# Varying an antibody against Protocadherin-16

The target is a cadherin domain of human Protocadherin-16: QAGSLDLQIDEEQPAGTLIGDISAGLPAGTAAPLMYFISAQEGSGVGTDLAIDEHSGVVRTARVLDREQRDRYRFTAVTPDGATVEVTVRVADINDHAPAF

The starting antibody Fv, numbered sequentially along each chain: VH: EVQLVQSGAEVKKPGASVKVSCKASGYTFTKHFIHWVRQAPGQGLEWIGGILPKIYLEKYRQKFQGRVTMTADTSTSTVYMELSSLRSEDTAVYYCARLTVSHRGRRQKVWFDVWGQGTLVTVSS VL: DVQVTQSPSSLSASVGDRVTITCRSSQSNLDDKYEPYASWYLHKPGKAPQLLIYETSTRASGVPDRFSGSGSGTDFTLTISSLQPEDFATYYCMQVIYSLWTFGQGTKVEIK

Backbone model:
């Protein structure tokens, strides 16, 4: 049972800004996991730049993100029964959303 | 039948490392976390951490961060726990245990259903 | 910080006695929508811990009917209705609190 979840957040948002919820990558009707075990590569920035609530699965910024420094984050979330969600968080340039005048 | 069989007793000096093995049988090794729990003389049970063998996912109690490493070898269905920079306070019996999950109700529930026989680690000058 | 406290820490009893052990967390680790639960383990020196009760009240396979578990919220109880010679041991409850497997400090049941 493996899921995939793609999330997006604009750069320059304050620390604590909501990015998403890991549970969105689990099959509908799944019993709520007691917790998530988070795995990310050392040096990936996940532990410093993102705040992941291992109980709820809620993902927020932990600092102001800079797309030039890092434009994406990847981690694996695992439930106690071994189900996995591969999460990618993409940092968007503010100009990517606004059309030219 | 589900079994966890651990390696034998170890005697170590302060500052050394120890590596304890836990060989699993009777179930699908990669589908369950294996956790480690220790008991020092005259003390209660203390959770150390756990590993999921399939993806080598590890989680440790904060006091052990930096000193403990858990690994798995799926070809032999064996989990290893290595504790470094040993101190006399690390003298204990170390147990491995299998995590079991229930999906009844609205939230998953967990417990340790099968335990290894224990490995005594003695740290003395 | 959340603690799991067992009461009593030790007791002396005779074969045939009824024994009650309580397990209390300092607070619930779940919101209103989730049921708190506990598991109970028996431990003798030189032996592996043995699961007795899981999901608060369910006996593990092979555990005699004299063992029962109950409780809700922050308070859980293990009862041994009539102690047998093999029941003199240390008993631990365990709860999972915010991704931490937390054992009570243990209750040693000794022969009187």
């Amino acid at each position: 049972q493996a899921g995939s979840l793609d999330l997006q957040i604009d750069e320059e948002q304050p620390a604590g800004t909501l990015i998403g919820d890991i549970s969105a990558g689990l099959p509908a009707g799944t019993a709520a996991p007691l917790m998530y075990f988070i795995s990310a590569q050392e040096g990936s920035g996940v532990g410093t730049d993102l705040a992941i609530d291992e109980h709820s699965g809620v993902v927020r910024t932990a600092r102001v993100l800079d797309r030039e420094q890092r434009d994406r984050y990847r981690f694996t979330a695992v439930t106690p029964d071994g189900a996995t969600v591969e999460v990618t968080v993409r940092v968007a340039d503010i100009n990517d959303h606004a059309p030219a005048f | 039948e589900v079994q966890l069989v651990q390696s034998g007793a170890e005697v170590k000096k302060p500052g050394a490392s120890v590596k304890v093995s836990c060989k699993a049988s009777g179930y699908t090794f990669t589908k369950h976390f294996i956790h480690w729990v220790r008991q020092a003389p005259g003390q209660g049970l203390e959770w150390i951490g756990g590993i999921l063998p399939k993806i080598y996912l590890e989680k440790y109690r904060q006091k052990f961060q930096g000193r403990v490493t858990m690994t798995a070898d799926t070809s032999t269905s064996t989990v290893y726990m290595e504790l470094s920079s040993l101190r006399s306070e690390d003298t204990a019996v170390y147990y491995c245990a299998r995590l079991t999950v229930s999906h009844r109700g609205r939230r998953q529930k967990v417990w340790f259903d099968v335990w290894g026989q224990g490995t005594l680690v003695t740290v003395s000058s | 910080d959340v603690q799991v406290t067992q009461s009593p820490s030790s007791l002396s009893a005779s074969v045939g006695d009824r024994v009650t052990i309580t397990c209390r967390s300092s607070q619930s680790n779940l919101d209103d929508k989730y049921e708190p639960y506990a598991s109970w383990y028996l431990h003798k020196p030189g032996k592996a811990p043995q699961l007795l009760i899981y999901e608060t009240s369910t006996r593990a396979s092979g555990v005699p009917d004299r063992f029962s578990g109950s409780g809700s919220g922050t308070d859980f109880t293990l009862t041994i209705s009539s102690l047998q010679p093999e029941d003199f041991a240390t008993y631990y409850c365990m709860q999972v609190i915010y991704s931490l497997w937390t054992f009570g400090q243990g209750t040693k049941v000794e022969i009187k």

All structures here are computed, and each outcome rests on how a structure prediction model scores the interface, with no experiment to confirm it.

## The heavy CDR3 loop

What happens with heavy Q108L, which replaces a glutamine that lies against target Ala31 and Pro33 and shares a backbone hydrogen bond with target Ala32? The candidate scores below the start, which remains the working design. The model cannot place it reliably, so its new contacts are unknown. Leucine has the same backbone groups, which suggests that the polar side chain itself suits this spot.

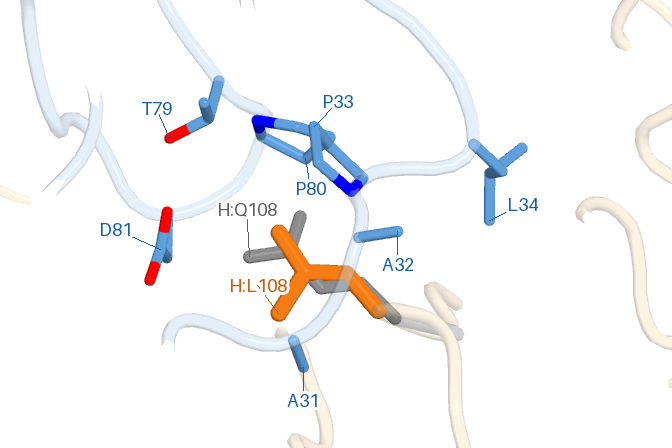
Heavy Q108L near target Ala31, Ala32 and Pro33, with the old side chain gray, the new one orange and target residues blue. Dashes in these pictures mark polar contacts in a single prediction; the text follows the consensus of the predictions, so the two can differ.

How does heavy R107Y fare, given that the arginine touches target Ala32, Pro33 and Leu34 and hydrogen bonds to the Pro33 backbone? It is predicted to bind better and becomes the working design. The tyrosine touches only target Ala32, but neighboring heavy Gln108 gains a hydrogen bond to the backbone of target Ala31. The less flexible side chain may help the loop settle against the target.

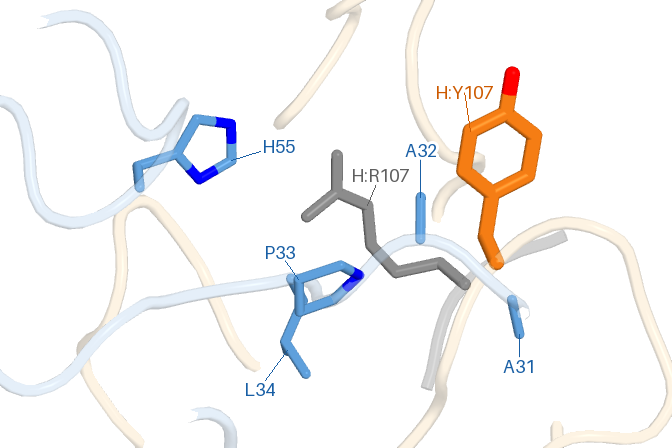
Heavy R107Y beside target Ala32, Pro33 and Leu34.

## The light loops near target Met35 and His55

Light Ser99 touches only target Met35, so what does the longer side chain of S99M do? The score is essentially unchanged, and the working design keeps serine. Methionine reaches target Phe37 and Glu54 as well as Met35, while light Val96 loses target Leu34. The gain and the loss may cancel.

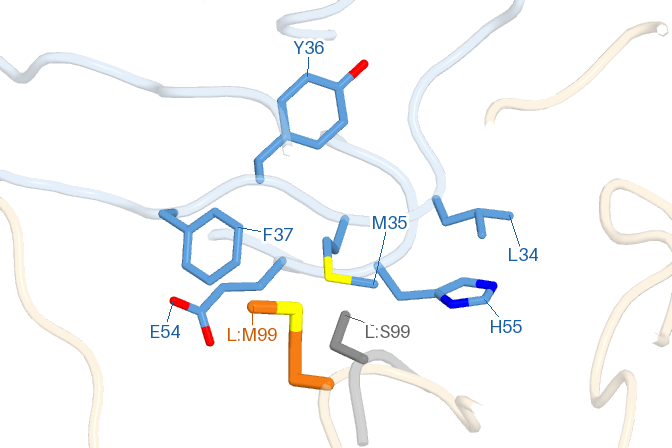
Light S99M with target Met35, Phe37 and Glu54.

What if light S99H swaps that serine beside target Met35 for a polar ring? This candidate also scores level with the working design and is set aside. Histidine meets target Met35, Phe37 and Glu54 and hydrogen bonds to the backbone of target Tyr36. Elsewhere, target Leu34 trades light Val96 for heavy Tyr107, and light Tyr34 loses target His55, so the interface seems rearranged to no net effect.

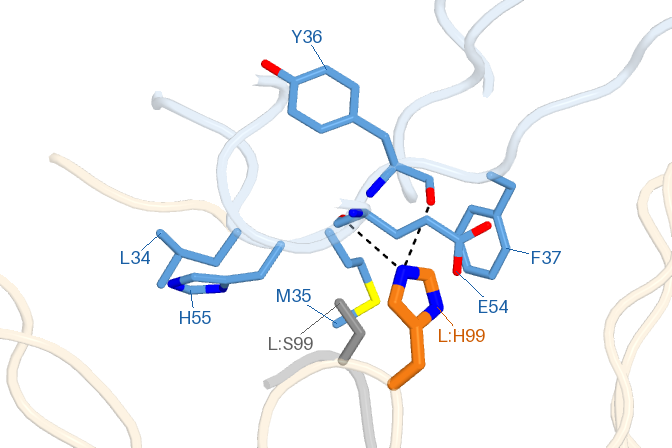
Light S99H with target Met35, Tyr36, Phe37 and Glu54.

In light CDR1, how does K33Y compare with a lysine that forms a salt bridge to target Asp21? Predicted binding is about the same, and lysine stays. Tyrosine lies against target His55 and Ser56 instead, and heavy Gln108 loses its hydrogen bond to target Ala31. Either the salt bridge contributes little or the new packing makes up for it.

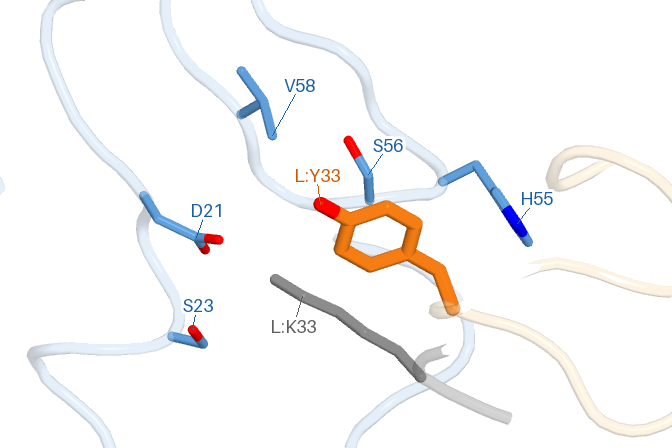
Light K33Y among target Asp21, His55 and Ser56.

## The hydrophobic patch around target Phe37

What comes of pairing heavy F33L with light S99A, where the phenylalanine touches target Phe37 and Pro80 and the serine touches target Met35? The pair is inferior by the score and is dropped. Both new residues keep those partners. Heavy Gln108 loosens its hold on target Ala31 and Ala32, while heavy Leu52 gains target Val78 and light Lys33 gains target Ser56. Leucine may cover the patch less well than a flat ring, but this candidate cannot separate the two mutations.

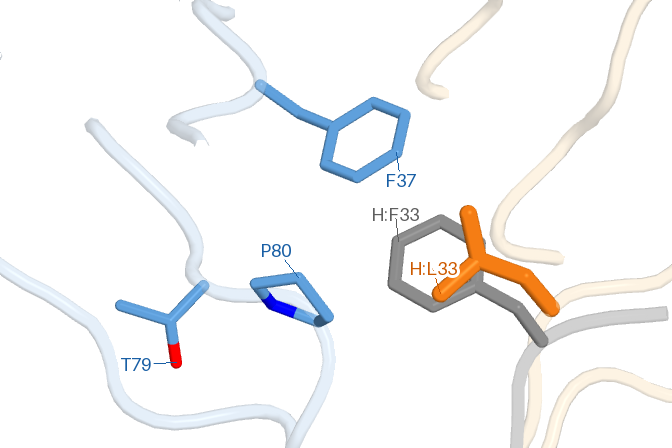
Heavy F33L facing target Phe37 and Pro80.

Light Asn29 rests against target His55, and light Trp101 against target Met35 and Phe37, so what follows from N29S with W101Y? The candidate is predicted to bind far worse, and neither mutation is kept. No dependable pose emerges to show new contacts. Tyrosine is smaller and more polar than tryptophan and may cover those hydrophobic residues poorly, though the loss of asparagine could also matter.

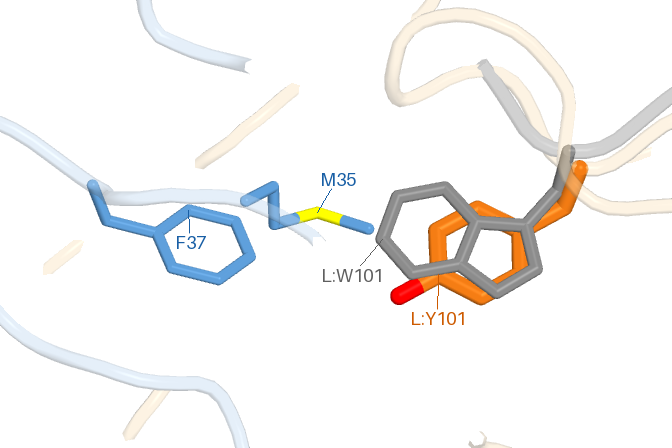
Light W101Y next to target Met35 and Phe37.

What about heavy L57Y with light V96I, enlarging a leucine that touches target Phe37, Ser39 and Val78 and a valine that touches target Leu34? The score hardly moves, leaving the working design as it is. Tyrosine exchanges target Val78 for Ile38, isoleucine shifts from target Leu34 to Met35, and heavy His103 picks up target Ala31. The added bulk appears mostly to redistribute the packing.

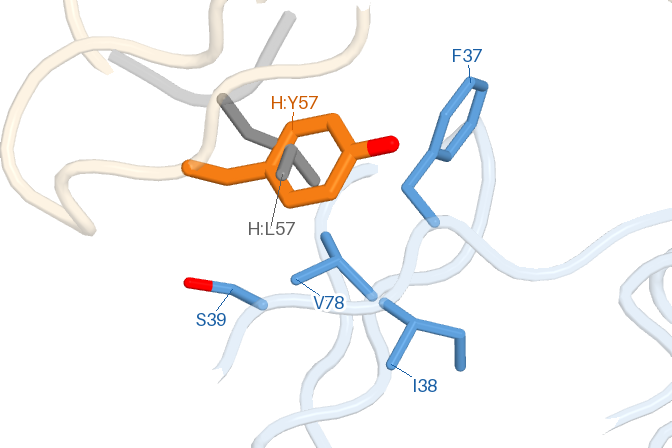
Heavy L57Y alongside target Phe37, Ile38, Ser39 and Val78.

How does light W101Y, at the tryptophan on target Met35 and Phe37, behave alongside heavy L99I, at a leucine on target Pro80? The combination scores far below the working design and is discarded. Again the pose is too uncertain to read. Both candidates carrying W101Y fall steeply, which points to the tryptophan as important, although it is never changed alone.

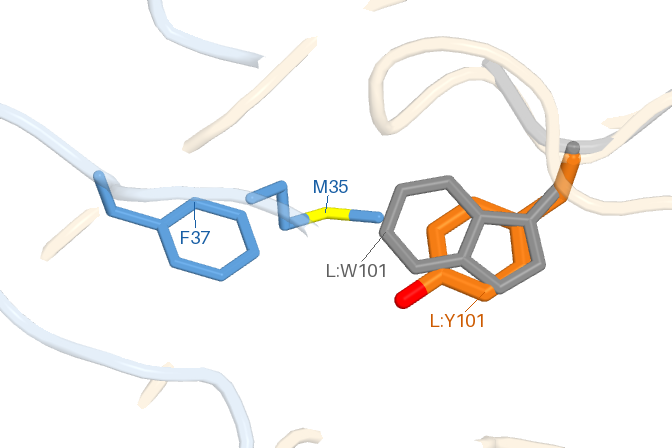
Light W101Y laid onto the earlier design's pose, with target Met35 and Phe37.

## The acidic residues, target Glu54 and Asp81

What results from light Y34N and S99R, which replace a tyrosine on target Leu34 and His55 and the serine on target Met35? Predicted binding holds steady, and the pair is not carried forward. Arginine keeps target Met35 and forms a salt bridge with target Glu54, while asparagine only grazes target Leu34. That leucine again trades light Val96 for heavy Tyr107. The new charge pair may offset the lost ring, or neither may matter much.

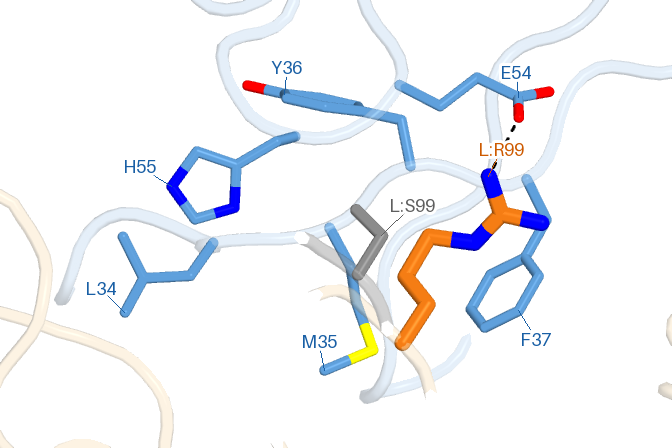
Light S99R near target Met35 and Glu54.

Heavy His103 both touches target Asp81 and hydrogen bonds to it, so what does H103I do? It is predicted to destabilize the complex, and histidine stays. Isoleucine still touches the aspartate, but its side chain cannot hydrogen bond. Heavy Gln108 bonds to target Asp81 instead and gives up its bond to target Ala31. A purely hydrocarbon side chain is probably a poor neighbor for this carboxylate.

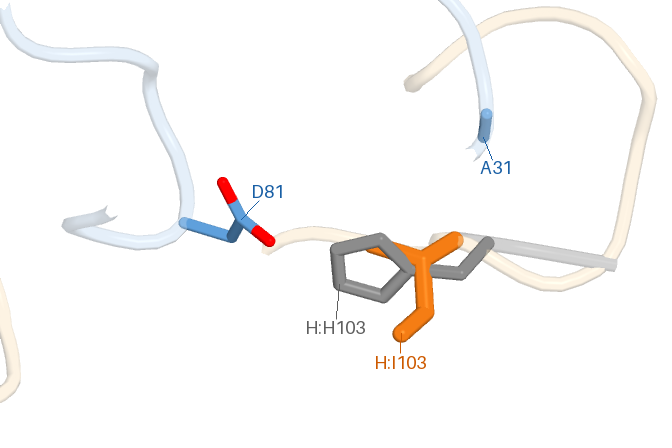
Heavy H103I with target Ala31 and Asp81.

## Heavy CDR1 and CDR2 over the target's strands

What is the effect of heavy L52F with light S99V, when the leucine only brushes target Val78 and Gly82 and the serine touches target Met35? This candidate is superior by the score, and both mutations enter the working design. Phenylalanine sits against target Val78 and Gly82, valine reaches target Met35, Glu54 and His55, and heavy Gln108 gains a hydrogen bond to target Asp81. The ring plausibly fills space beside the glycine, which has no side chain, but either mutation or both could account for the gain.

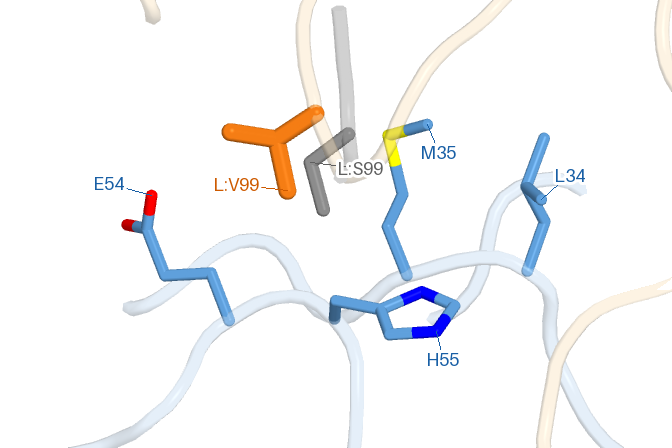
Light S99V among target Met35, Glu54 and His55.

What does heavy F33L do alone, now that the phenylalanine touches target Phe37, Val78 and Pro80? The candidate is far inferior by the score, so the ring stays. Leucine keeps target Phe37 and Pro80 but no longer reaches Val78. With no accompanying mutation, the drop belongs to this position, probably because a broad aromatic face spans the patch in a way that leucine cannot.

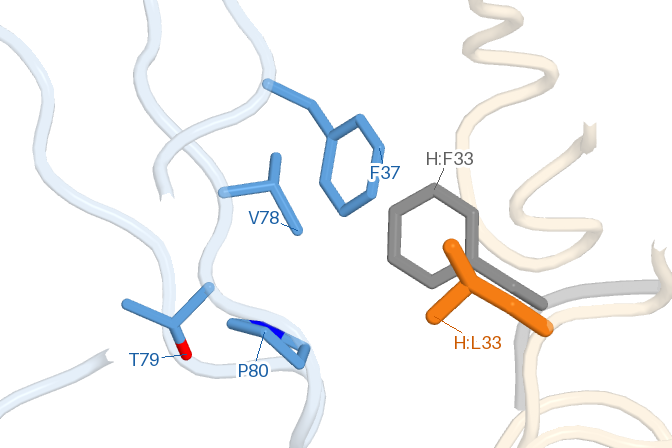
Heavy F33L opposite target Phe37, Val78 and Pro80.

How does the interface respond to heavy L57A, which trims the leucine lying on target Phe37, Ser39 and Val78? The mutation is predicted to stabilize the complex and joins the working design. Alanine retains target Phe37 and Val78 while losing Ser39, and light Tyr34 parts from target Leu34. These contacts do not explain the gain, though a smaller side chain might let the loop sit more comfortably on the strands.

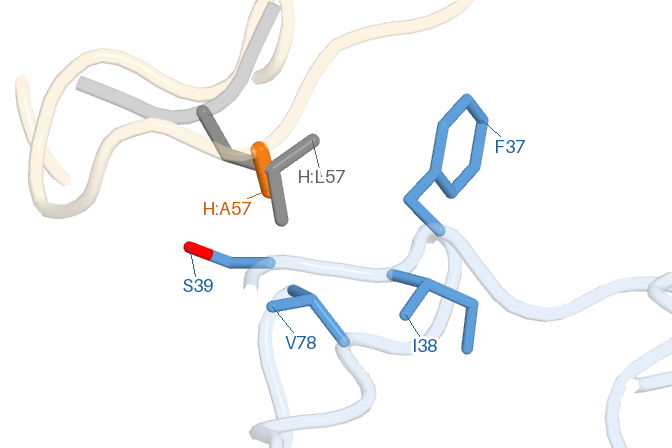
Heavy L57A beside target Phe37, Ser39 and Val78.

With heavy Ala57 on target Phe37 and Val78, and light Val99 on target Glu54 and His55, what do A57Y and V99M bring together? They are predicted to bind worse as a pair, and neither is adopted. Tyrosine touches only target Phe37, which heavy Lys59 no longer reaches. Methionine meets target Met35, Phe37 and Glu54, but target His55 loses both this position and light Tyr98, while light Tyr34 regains target Leu34. Crowding around target Phe37 is a possible cause, and either mutation could contribute.

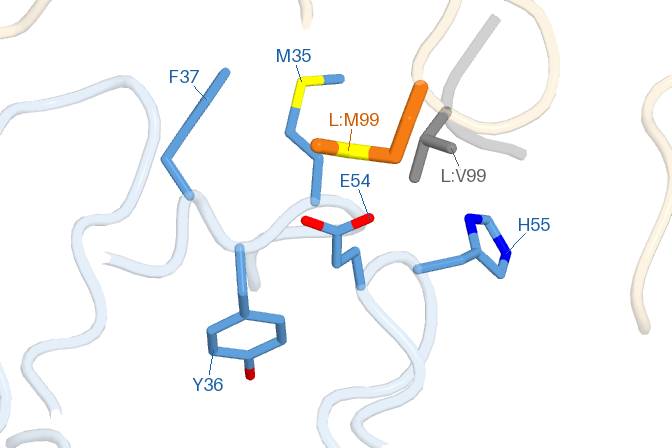
Light V99M with target Met35, Phe37, Glu54 and His55.

What if heavy F33N puts a small amide in place of the ring on target Phe37, Val78 and Pro80? The result scores below the working design, which keeps phenylalanine. Asparagine touches only target Phe37, and heavy Ala57 also loses target Val78. Light Lys33 gains a hydrogen bond to the backbone of target Ser56, and light Tyr34 recovers target Leu34. As with leucine, the likely cost is thinner coverage of the hydrophobic patch.

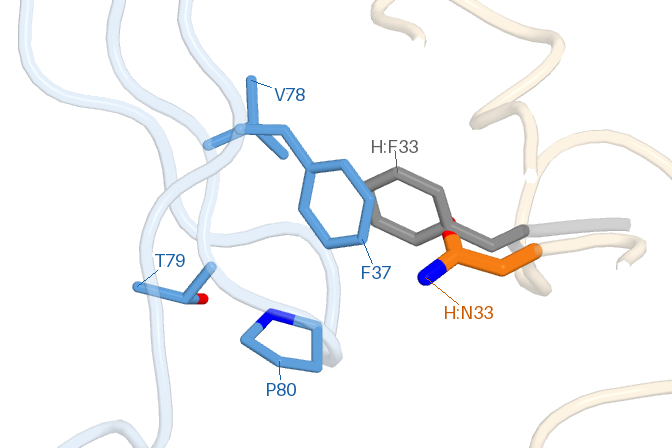
Heavy F33N facing target Phe37, Val78 and Pro80.

## The whole interface

The best design of the series carries heavy L52F, L57A and R107Y with light S99V. It scores far above the start, and its predicted interface is moderately confident.

Its sequence is: VH: EVQLVQSGAEVKKPGASVKVSCKASGYTFTKHFIHWVRQAPGQGLEWIGGIFPKIYAEKYRQKFQGRVTMTADTSTSTVYMELSSLRSEDTAVYYCARLTVSHRGRYQKVWFDVWGQGTLVTVSS VL: DVQVTQSPSSLSASVGDRVTITCRSSQSNLDDKYEPYASWYLHKPGKAPQLLIYETSTRASGVPDRFSGSGSGTDFTLTISSLQPEDFATYYCMQVIYVLWTFGQGTKVEIK

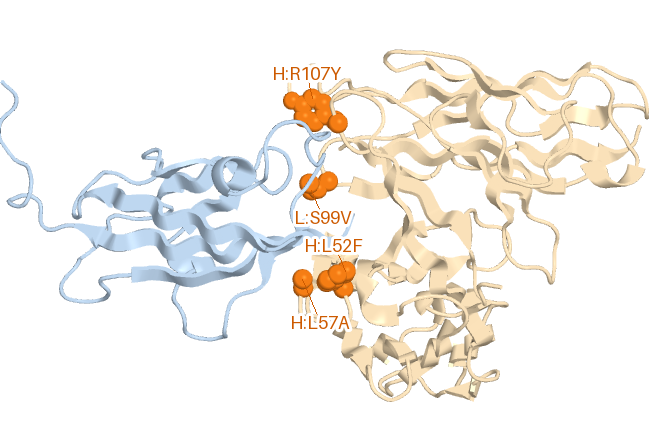
The whole final complex, with the target pale blue, the binder pale orange and the side chains that differ from the start as orange spheres.

The predictions favor aromatic cover for the target's hydrophobic patch of Met35, Phe37, Val78 and Pro80. Heavy Phe33 has the clearest support, and light Trp101 appears important on the evidence of paired mutations. Beside them, alanine is preferred to leucine at heavy 57. Heavy Phe52 and light Val99 are favored as a pair, whereas candidates with methionine, histidine or arginine at light 99 gain nothing.

Along the target's loops, the predictions favor side chains that can hydrogen bond: heavy His103 at target Asp81, and heavy Gln108 beside target Ala31 to Pro33, with tyrosine preferred to arginine at heavy 107. Salt bridges from heavy Lys59 to target Glu54 and from light Lys33 to target Asp21 remain, but the first is untested and the second can be exchanged for tyrosine packing with little change.

By these predictions, a designer should avoid shrinking the rings at heavy 33 and probably light 101, placing aliphatic side chains at heavy 103 or 108, and enlarging heavy 57 and light 99 together.